Biochemist: The target is a possible molybdopterin converting factor, subunit 1, from bacteria, perhaps a single domain of it: MIKVEFLGPIGLPPQDFDVKDFHSLKKELQKIPELEPWLATCAVACNDELLTSLDVEFCDGDRIVLLPPVCGG

The starting design is an 89-residue minibinder: MLERIRRAMRRAGVSEREVERVIAIMRRALREARGSPRLRRKVMEAMRLALSQLRLYGREGNPRVIRMLVNAVLRHGPNFHKAFLIFAQ

This is the structural model for those sequences.
């Protein structure tokens, strides 16, 4: 079980997901229409460390943060 | 672009030493990308995204996010764009 936080303009409360890796998490996130504008441009942190690869496996209790860009430059 | 990022980091409370290290890394990434328009575009886009996030989370006073952004550059060096464009890899 991992916890996902959605920062900035996404506007969703934190949610829990029962997934083992980021690939599976991405599939679940793609089912959430509110995320559609953000998924191609977010940075992703695991336990407060920004990831450089999607090839990661989660441990129980891991915290994931999605950090979308701010539009309107 | 680099001057805007420098200013945003200073306003967010990042130490002058780390500001200068981040700027040096970003400048190096641009230099290493000179022979590749695609890579240079990715580096520039990542810098734009970093600037927007530094401005937002620096204004909100969110040191947790500011630390994550700075550490991504310091830890990954010229490859920092991969952290900001992870879904576009």
């Amino acid at each position: 079980m991992i916890k996902v936080e959605f920062l900035g303009p996404i506007g969703l409360p934190p949610q829990d997901f029962d997934v083992k890796d980021f690939h599976s998490l991405k599939k679940e996130l793609q089912k959430i229409p509110e995320l559609e504008p953000w998924l191609a441009t977010c940075a992703v942190a695991c336990n407060d460390e920004l990831l450089t690869s999607l090839d990661v496996e989660f441990c129980d209790g891991d915290r994931i943060v999605l950090l979308p860009p701010v539009c309107g430059g | 672009m680099l001057e805007r990022i420098r200013r945003a980091m200073r306003r967010a409370g990042v130490s002058e030493r780390e500001v200068e290290r981040v700027i040096a890394i970003m400048r190096r990434a641009l230099r290493e990308a000179r022979g590749s328009p695609r890579l240079r575009r990715k580096v520039m886009e990542a810098m734009r995204l970093a600037l927007s996030q530094l401005r937002l989370y620096g204004r909100e006073g969110n040191p947790r996010v500011i630390r994550m952004l700075v550490n991504a550059v310091l830890r990954h060096g010229p490859n920092f764009h991969k952290a900001f464009l992870i879904f576009a890899q």

Where do they meet?

Structural biologist: The binder's third helix lies against target loops around Leu7 and Pro69. Its fourth and fifth helices cover target Leu67 and the loop from Asp48 to Thr52, and its tail reaches target Phe22 and Val44. All structures and outcomes here are computed, not measured.

Biochemist: In the binder's fifth helix, Lys82 rests on target Thr52. Would K82Y be a gain or a loss for binding?

Structural biologist: Neither, by prediction, so the starting design remains the current lead. Tyrosine rests on the same threonine, and its ring apparently adds little.

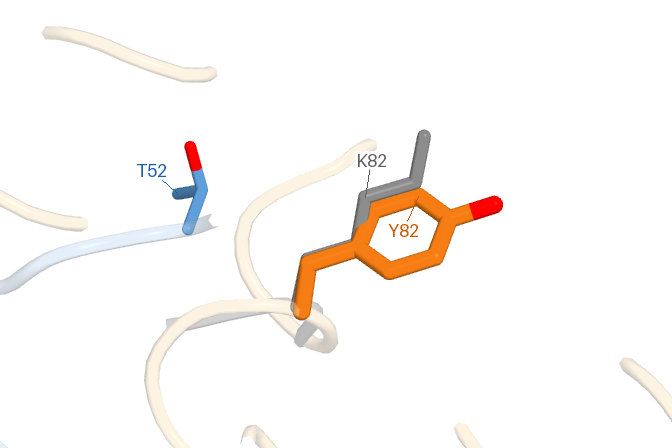
K82Y beside target Thr52, with the old side chain gray, the new one orange and the target blue. Only one of the repeated predictions is pictured each time, with dashes for its possible hydrogen bonds; the text goes by what most predictions agree on, which may be fewer bonds.

Biochemist: Binder His76, in the fourth helix, also lies against target Thr52. Which way does affinity move with H76N?

Structural biologist: Upward, in the model, and this design becomes the current lead. Asparagine only grazes Thr52, suggesting that a smaller polar residue fits better here.

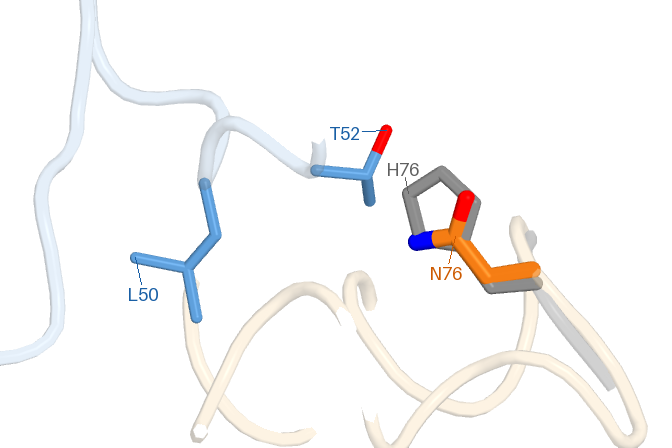
H76N with target Leu50 and Thr52.

Biochemist: Ile86, in the binder's tail, nestles among target Phe22, Val44 and Leu51 through Leu54. Does I86Q bind more tightly than the current lead?

Structural biologist: No, predicted binding is weaker. Glutamine hydrogen-bonds to the backbone of target Val44 and Leu51 but loses Phe22, Thr52 and Ser53. The bonds probably cannot repay the cost of burying an amide in a greasy pocket.

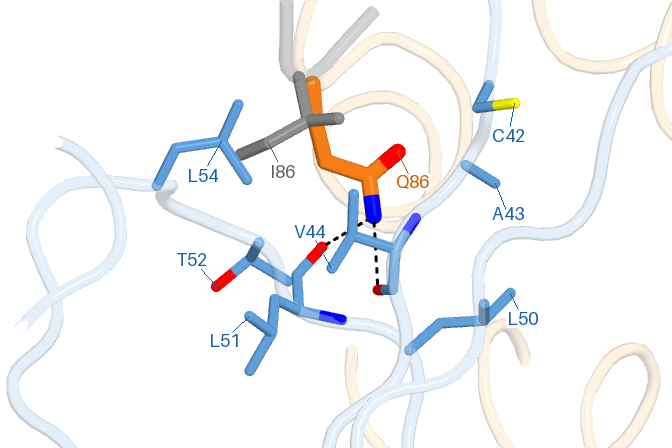
I86Q with target residues including Ala43, Val44, Leu51 and Leu54.

Biochemist: Binder Asn76 just brushes target Thr52. Is N76L a gain or a loss?

Structural biologist: A predicted loss. Leucine restores packing on Thr52, while binder Ile86 loses target Phe22 and Val44. Both histidine and leucine trail asparagine, so pressing on this threonine may be unhelpful.

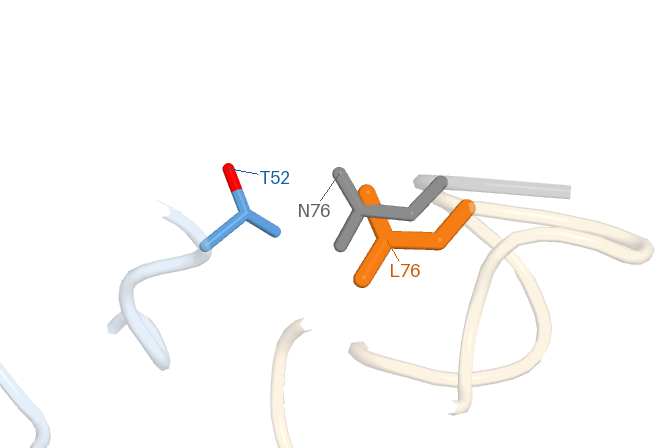
N76L beside target Thr52.

Biochemist: Gln53, in the binder's third helix, hydrogen-bonds to the backbone of target Leu67 and touches Pro69. Where does Q53R take affinity?

Structural biologist: Nowhere; computed affinity stays about level, and glutamine stays. Arginine keeps those contacts and adds target Ala43, Pro68 and a bond to the Thr41 backbone. Packing lost at binder Tyr57 and Ile86 may offset that.

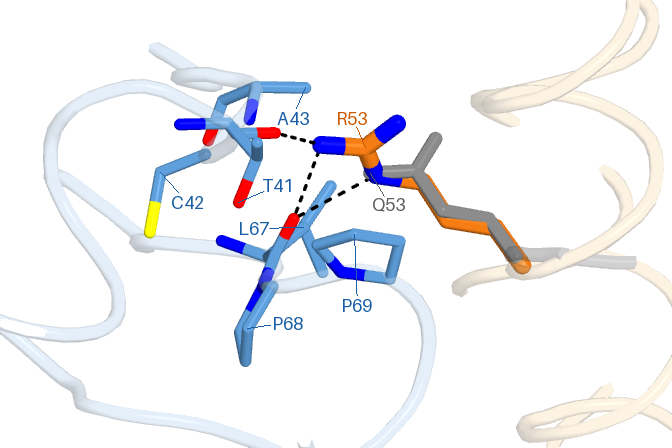
Q53R with target Thr41 through Ala43 and Leu67 through Pro69.

Biochemist: On the same helix, binder Tyr57 covers target Leu7, Gly8 and Leu67 and bonds to the Pro68 backbone. Does Y57V bind more tightly?

Structural biologist: No, it is expected to bind more weakly. Valine makes no lasting target contact, presumably because it lacks the ring's reach and the hydroxyl.

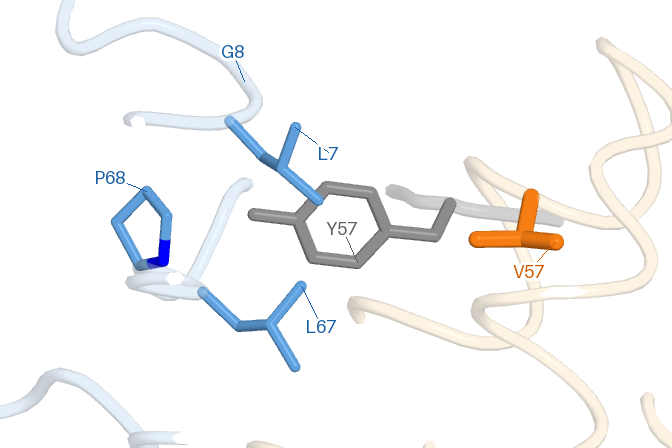
Y57V with target Leu7, Gly8, Leu67 and Pro68.

Biochemist: Arg27, in the binder's second helix, has no stable contact with the target. Would R27E help or hurt?

Structural biologist: Neither, in the prediction, so arginine is kept. Glutamate makes no stable contact either, which likely explains why reversing the charge matters so little.

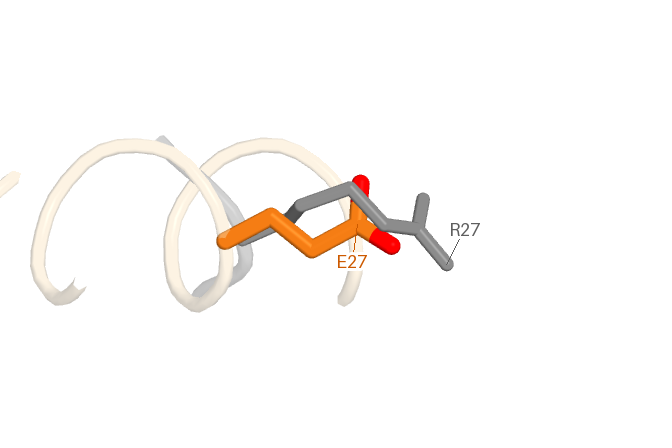
R27E, with no target residue near enough to draw.

Biochemist: The binder's terminal Gln89 hydrogen-bonds to the backbone of target Thr52. Which direction does affinity move with Q89G?

Structural biologist: Downward, as modelled. The bond disappears, and binder Ser52 and Gln53 slip off target Pro69. Glycine probably leaves the tail's end untethered.

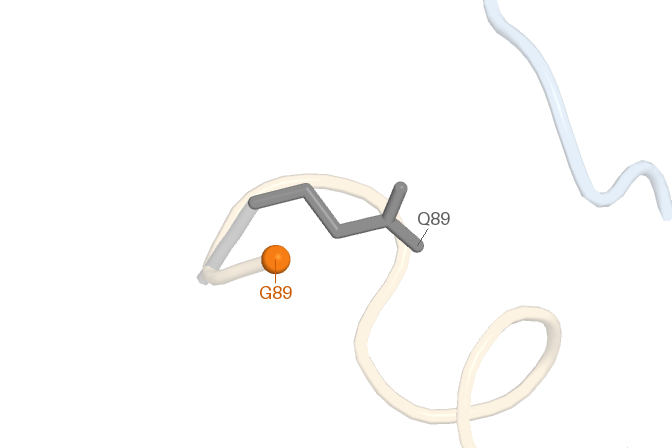
Q89G, with the old binder laid onto the new pose.

Biochemist: Back to binder Tyr57, against target Leu7, Gly8, Leu67 and Pro68. Is Y57G tighter than the current lead?

Structural biologist: No, computed binding weakens. Glycine holds none of those contacts. Together with valine, it suggests that this patch needs a large side chain to reach it.

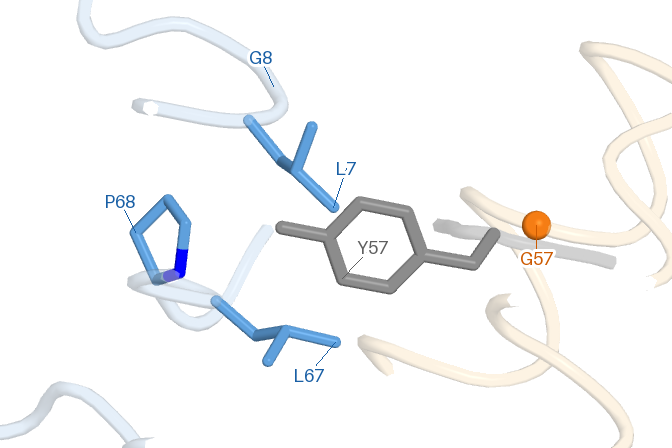
Y57G with target Leu7, Gly8, Leu67 and Pro68.

Biochemist: Met68, in the binder's fourth helix, lies against target Asp48. Is M68E a gain or a loss?

Structural biologist: A large predicted loss. The binder can no longer be placed reliably, so its contacts are unknown. Repulsion from target Asp48 and neighboring Glu49 is a plausible cause.

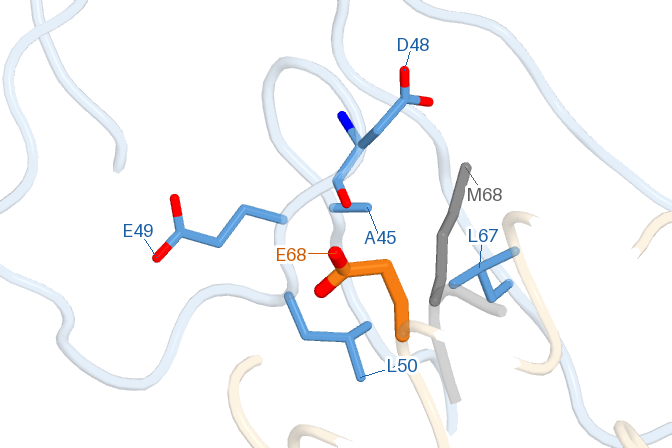
M68E with target Ala45, Asp48, Glu49, Leu50 and Leu67.

Biochemist: And where does affinity go if that methionine on target Asp48 becomes leucine, M68L?

Structural biologist: Down, by prediction. Leucine still meets Asp48, but binder Phe84 loses target Leu50. Methionine's flexible, unbranched chain may fit this surface better.

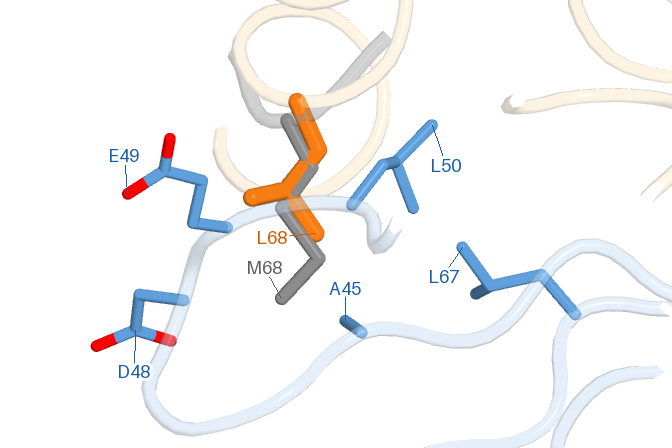
M68L with target Ala45, Asp48, Glu49, Leu50 and Leu67.

Biochemist: Next door, binder Leu69 only skims target Leu50. Does L69S tighten binding?

Structural biologist: No, modelled binding is weaker. Serine has no persistent target contact, and the binder's third helix trades contacts, losing target Pro69. Leucine may support the binder's own packing, which a small polar residue would do poorly.

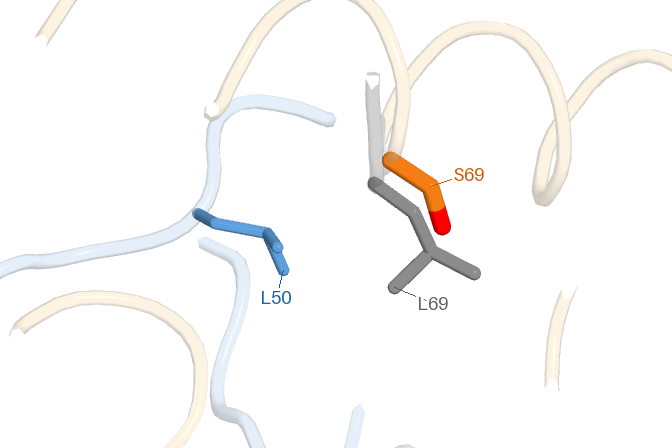
L69S near target Leu50.

Biochemist: Ala88, in the binder's tail, has no regular partner on the target. Would A88Q be a gain or a loss?

Structural biologist: A predicted gain, and the mutation joins H76N in the current lead. Glutamine reaches the backbone of target Ala40 with a hydrogen bond, probably giving the tail another anchor.

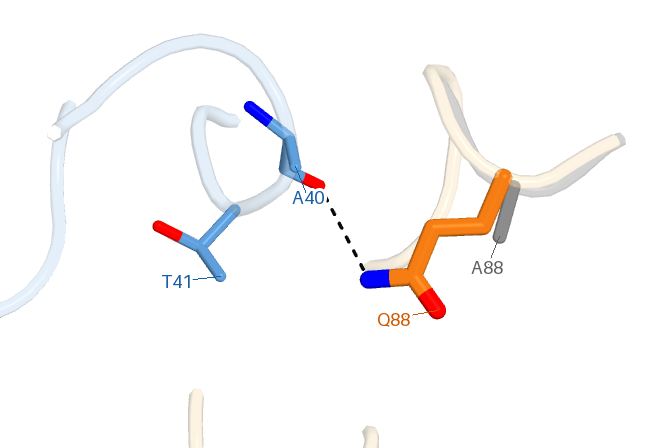
A88Q with target Ala40 and Thr41.

Biochemist: Binder Gln89 still bonds to the backbone of target Thr52. Which way does Q89H move affinity?

Structural biologist: Downward, in the model. Histidine finds no steady partner, and the binder's third helix loses packing on target Thr41 and Pro69. The ring is polar but may lack the geometry for glutamine's bond.

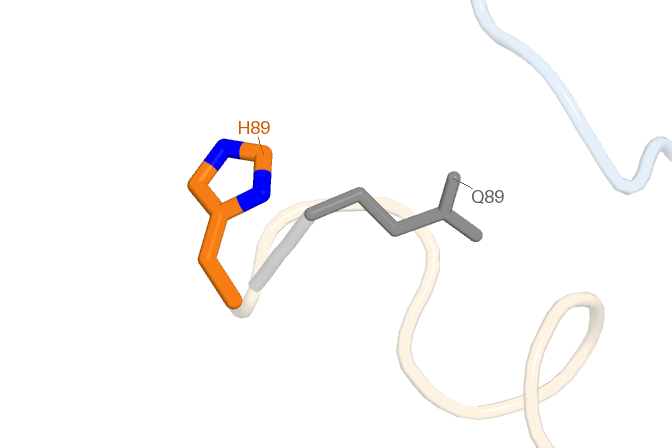
Q89H, with the old binder superposed on the new pose.

Biochemist: Ala83, in the binder's fifth helix, sits on target Leu50. Does A83I bind more tightly?

Structural biologist: No, predicted binding is far weaker. Isoleucine still touches Leu50, but binder Phe84 loses it, and binder Ile86 loses target Phe22. The extra bulk likely wedges apart closely fitted surfaces.

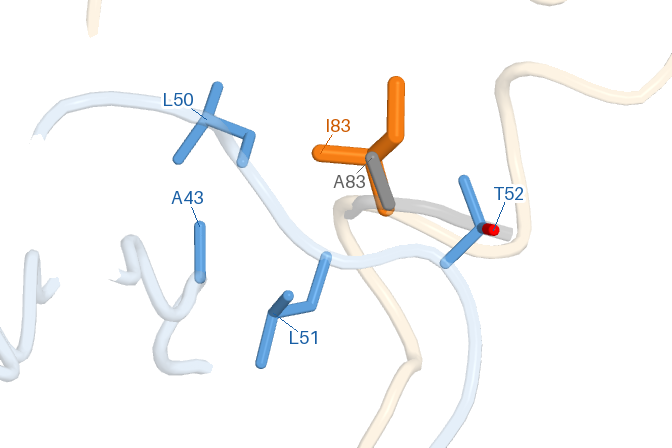
A83I with target Ala43, Leu50, Leu51 and Thr52.

Biochemist: Is Q89L, replacing the binder glutamine bonded to target Thr52, a gain or a loss?

Structural biologist: A large loss, as computed. Leucine settles against target Leu39 and Leu66, its backbone bonding to Gln30 and Leu39. Contacts change as far away as binder Ser52, so the relocated tail may disturb the whole pose.

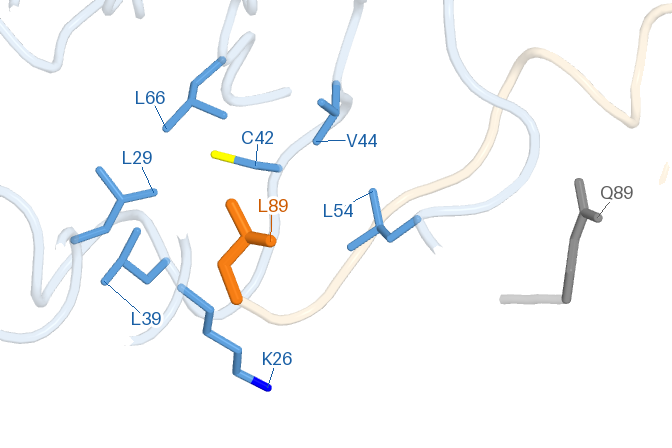
Q89L with target residues including Leu39 and Leu66, the old binder laid onto the new pose.

Biochemist: Binder Ile86 now contacts target Phe22, Val44 and Thr52 through Leu54. Where does affinity go with I86E?

Structural biologist: Sharply downward, by prediction, with no trustworthy bound arrangement. Burying a charge in this pocket probably costs even more than burying glutamine's neutral amide.

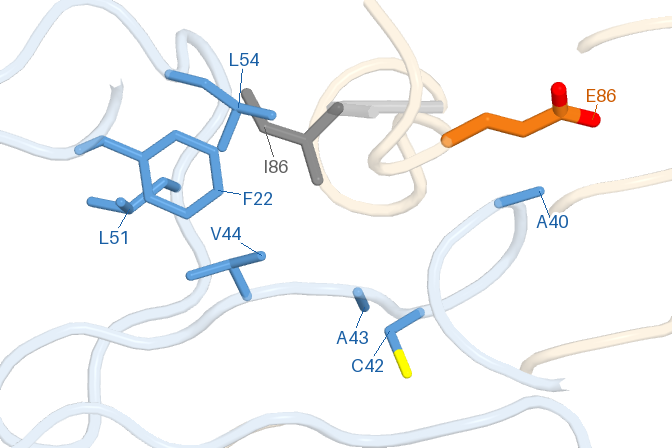
I86E with target residues including Phe22, Val44, Leu51 and Leu54.

Biochemist: Val65, in the binder's fourth helix, touches target Leu67. Is V65I tighter than the current lead?

Structural biologist: No, expected binding is weaker. Isoleucine keeps Leu67 and adds target Leu7, so the contacts alone don't explain it. Crowding is one possibility.

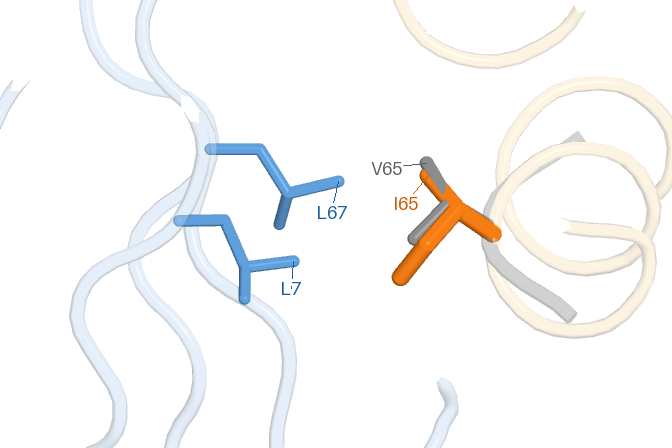
V65I with target Leu7 and Leu67.

Biochemist: Would V65A, at that same contact with target Leu67, be a gain or a loss?

Structural biologist: A predicted gain, making this the current lead. Alanine only brushes target Leu7 and Leu67, while binder Leu69 now reaches Leu67. Since alanine beats valine and valine beats isoleucine, less bulk may let the helix settle. Alanine's preference for helices could also help.

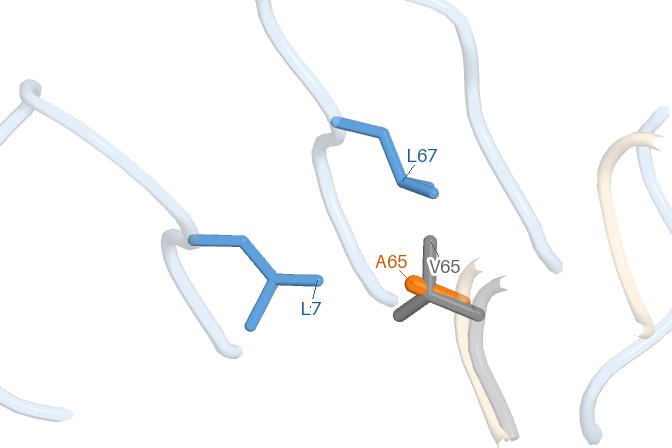
V65A with target Leu7 and Leu67.

Biochemist: Which design comes out best overall?

Structural biologist: The one carrying V65A, H76N and A88Q. It is predicted to bind far better than the start, with a confidently modelled interface: MLERIRRAMRRAGVSEREVERVIAIMRRALREARGSPRLRRKVMEAMRLALSQLRLYGREGNPRAIRMLVNAVLRNGPNFHKAFLIFQQ

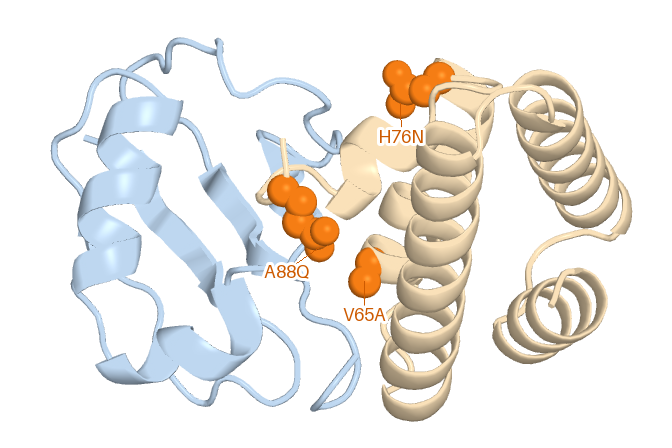
The final complex, with the target pale blue, the binder pale orange and the side chains changed by V65A, H76N and A88Q as orange spheres.

Biochemist: So what does this target want from a binder?

Structural biologist: The predictions favor a hydrophobic anchor, binder Ile86, against target Phe22 and Val44, with binder Gln88 and Gln89 bonding to the target backbone at Ala40 and Thr52. They favor the long aromatic reach of binder Tyr57 toward target Leu7, flexible Met68 over target Asp48, and nonpolar Leu69 beside it. Binder Phe87 also packs near target Phe22, and binder Arg64 forms salt bridges with target Glu5 and Asp48, though no mutation tests either.

Elsewhere on the binder, they prefer modest side chains: alanine at 65 and 83, and asparagine at 76. They argue against adding bulk at those positions, shortening Tyr57 or replacing Gln89, and strongly against a negative charge at 68 or 86.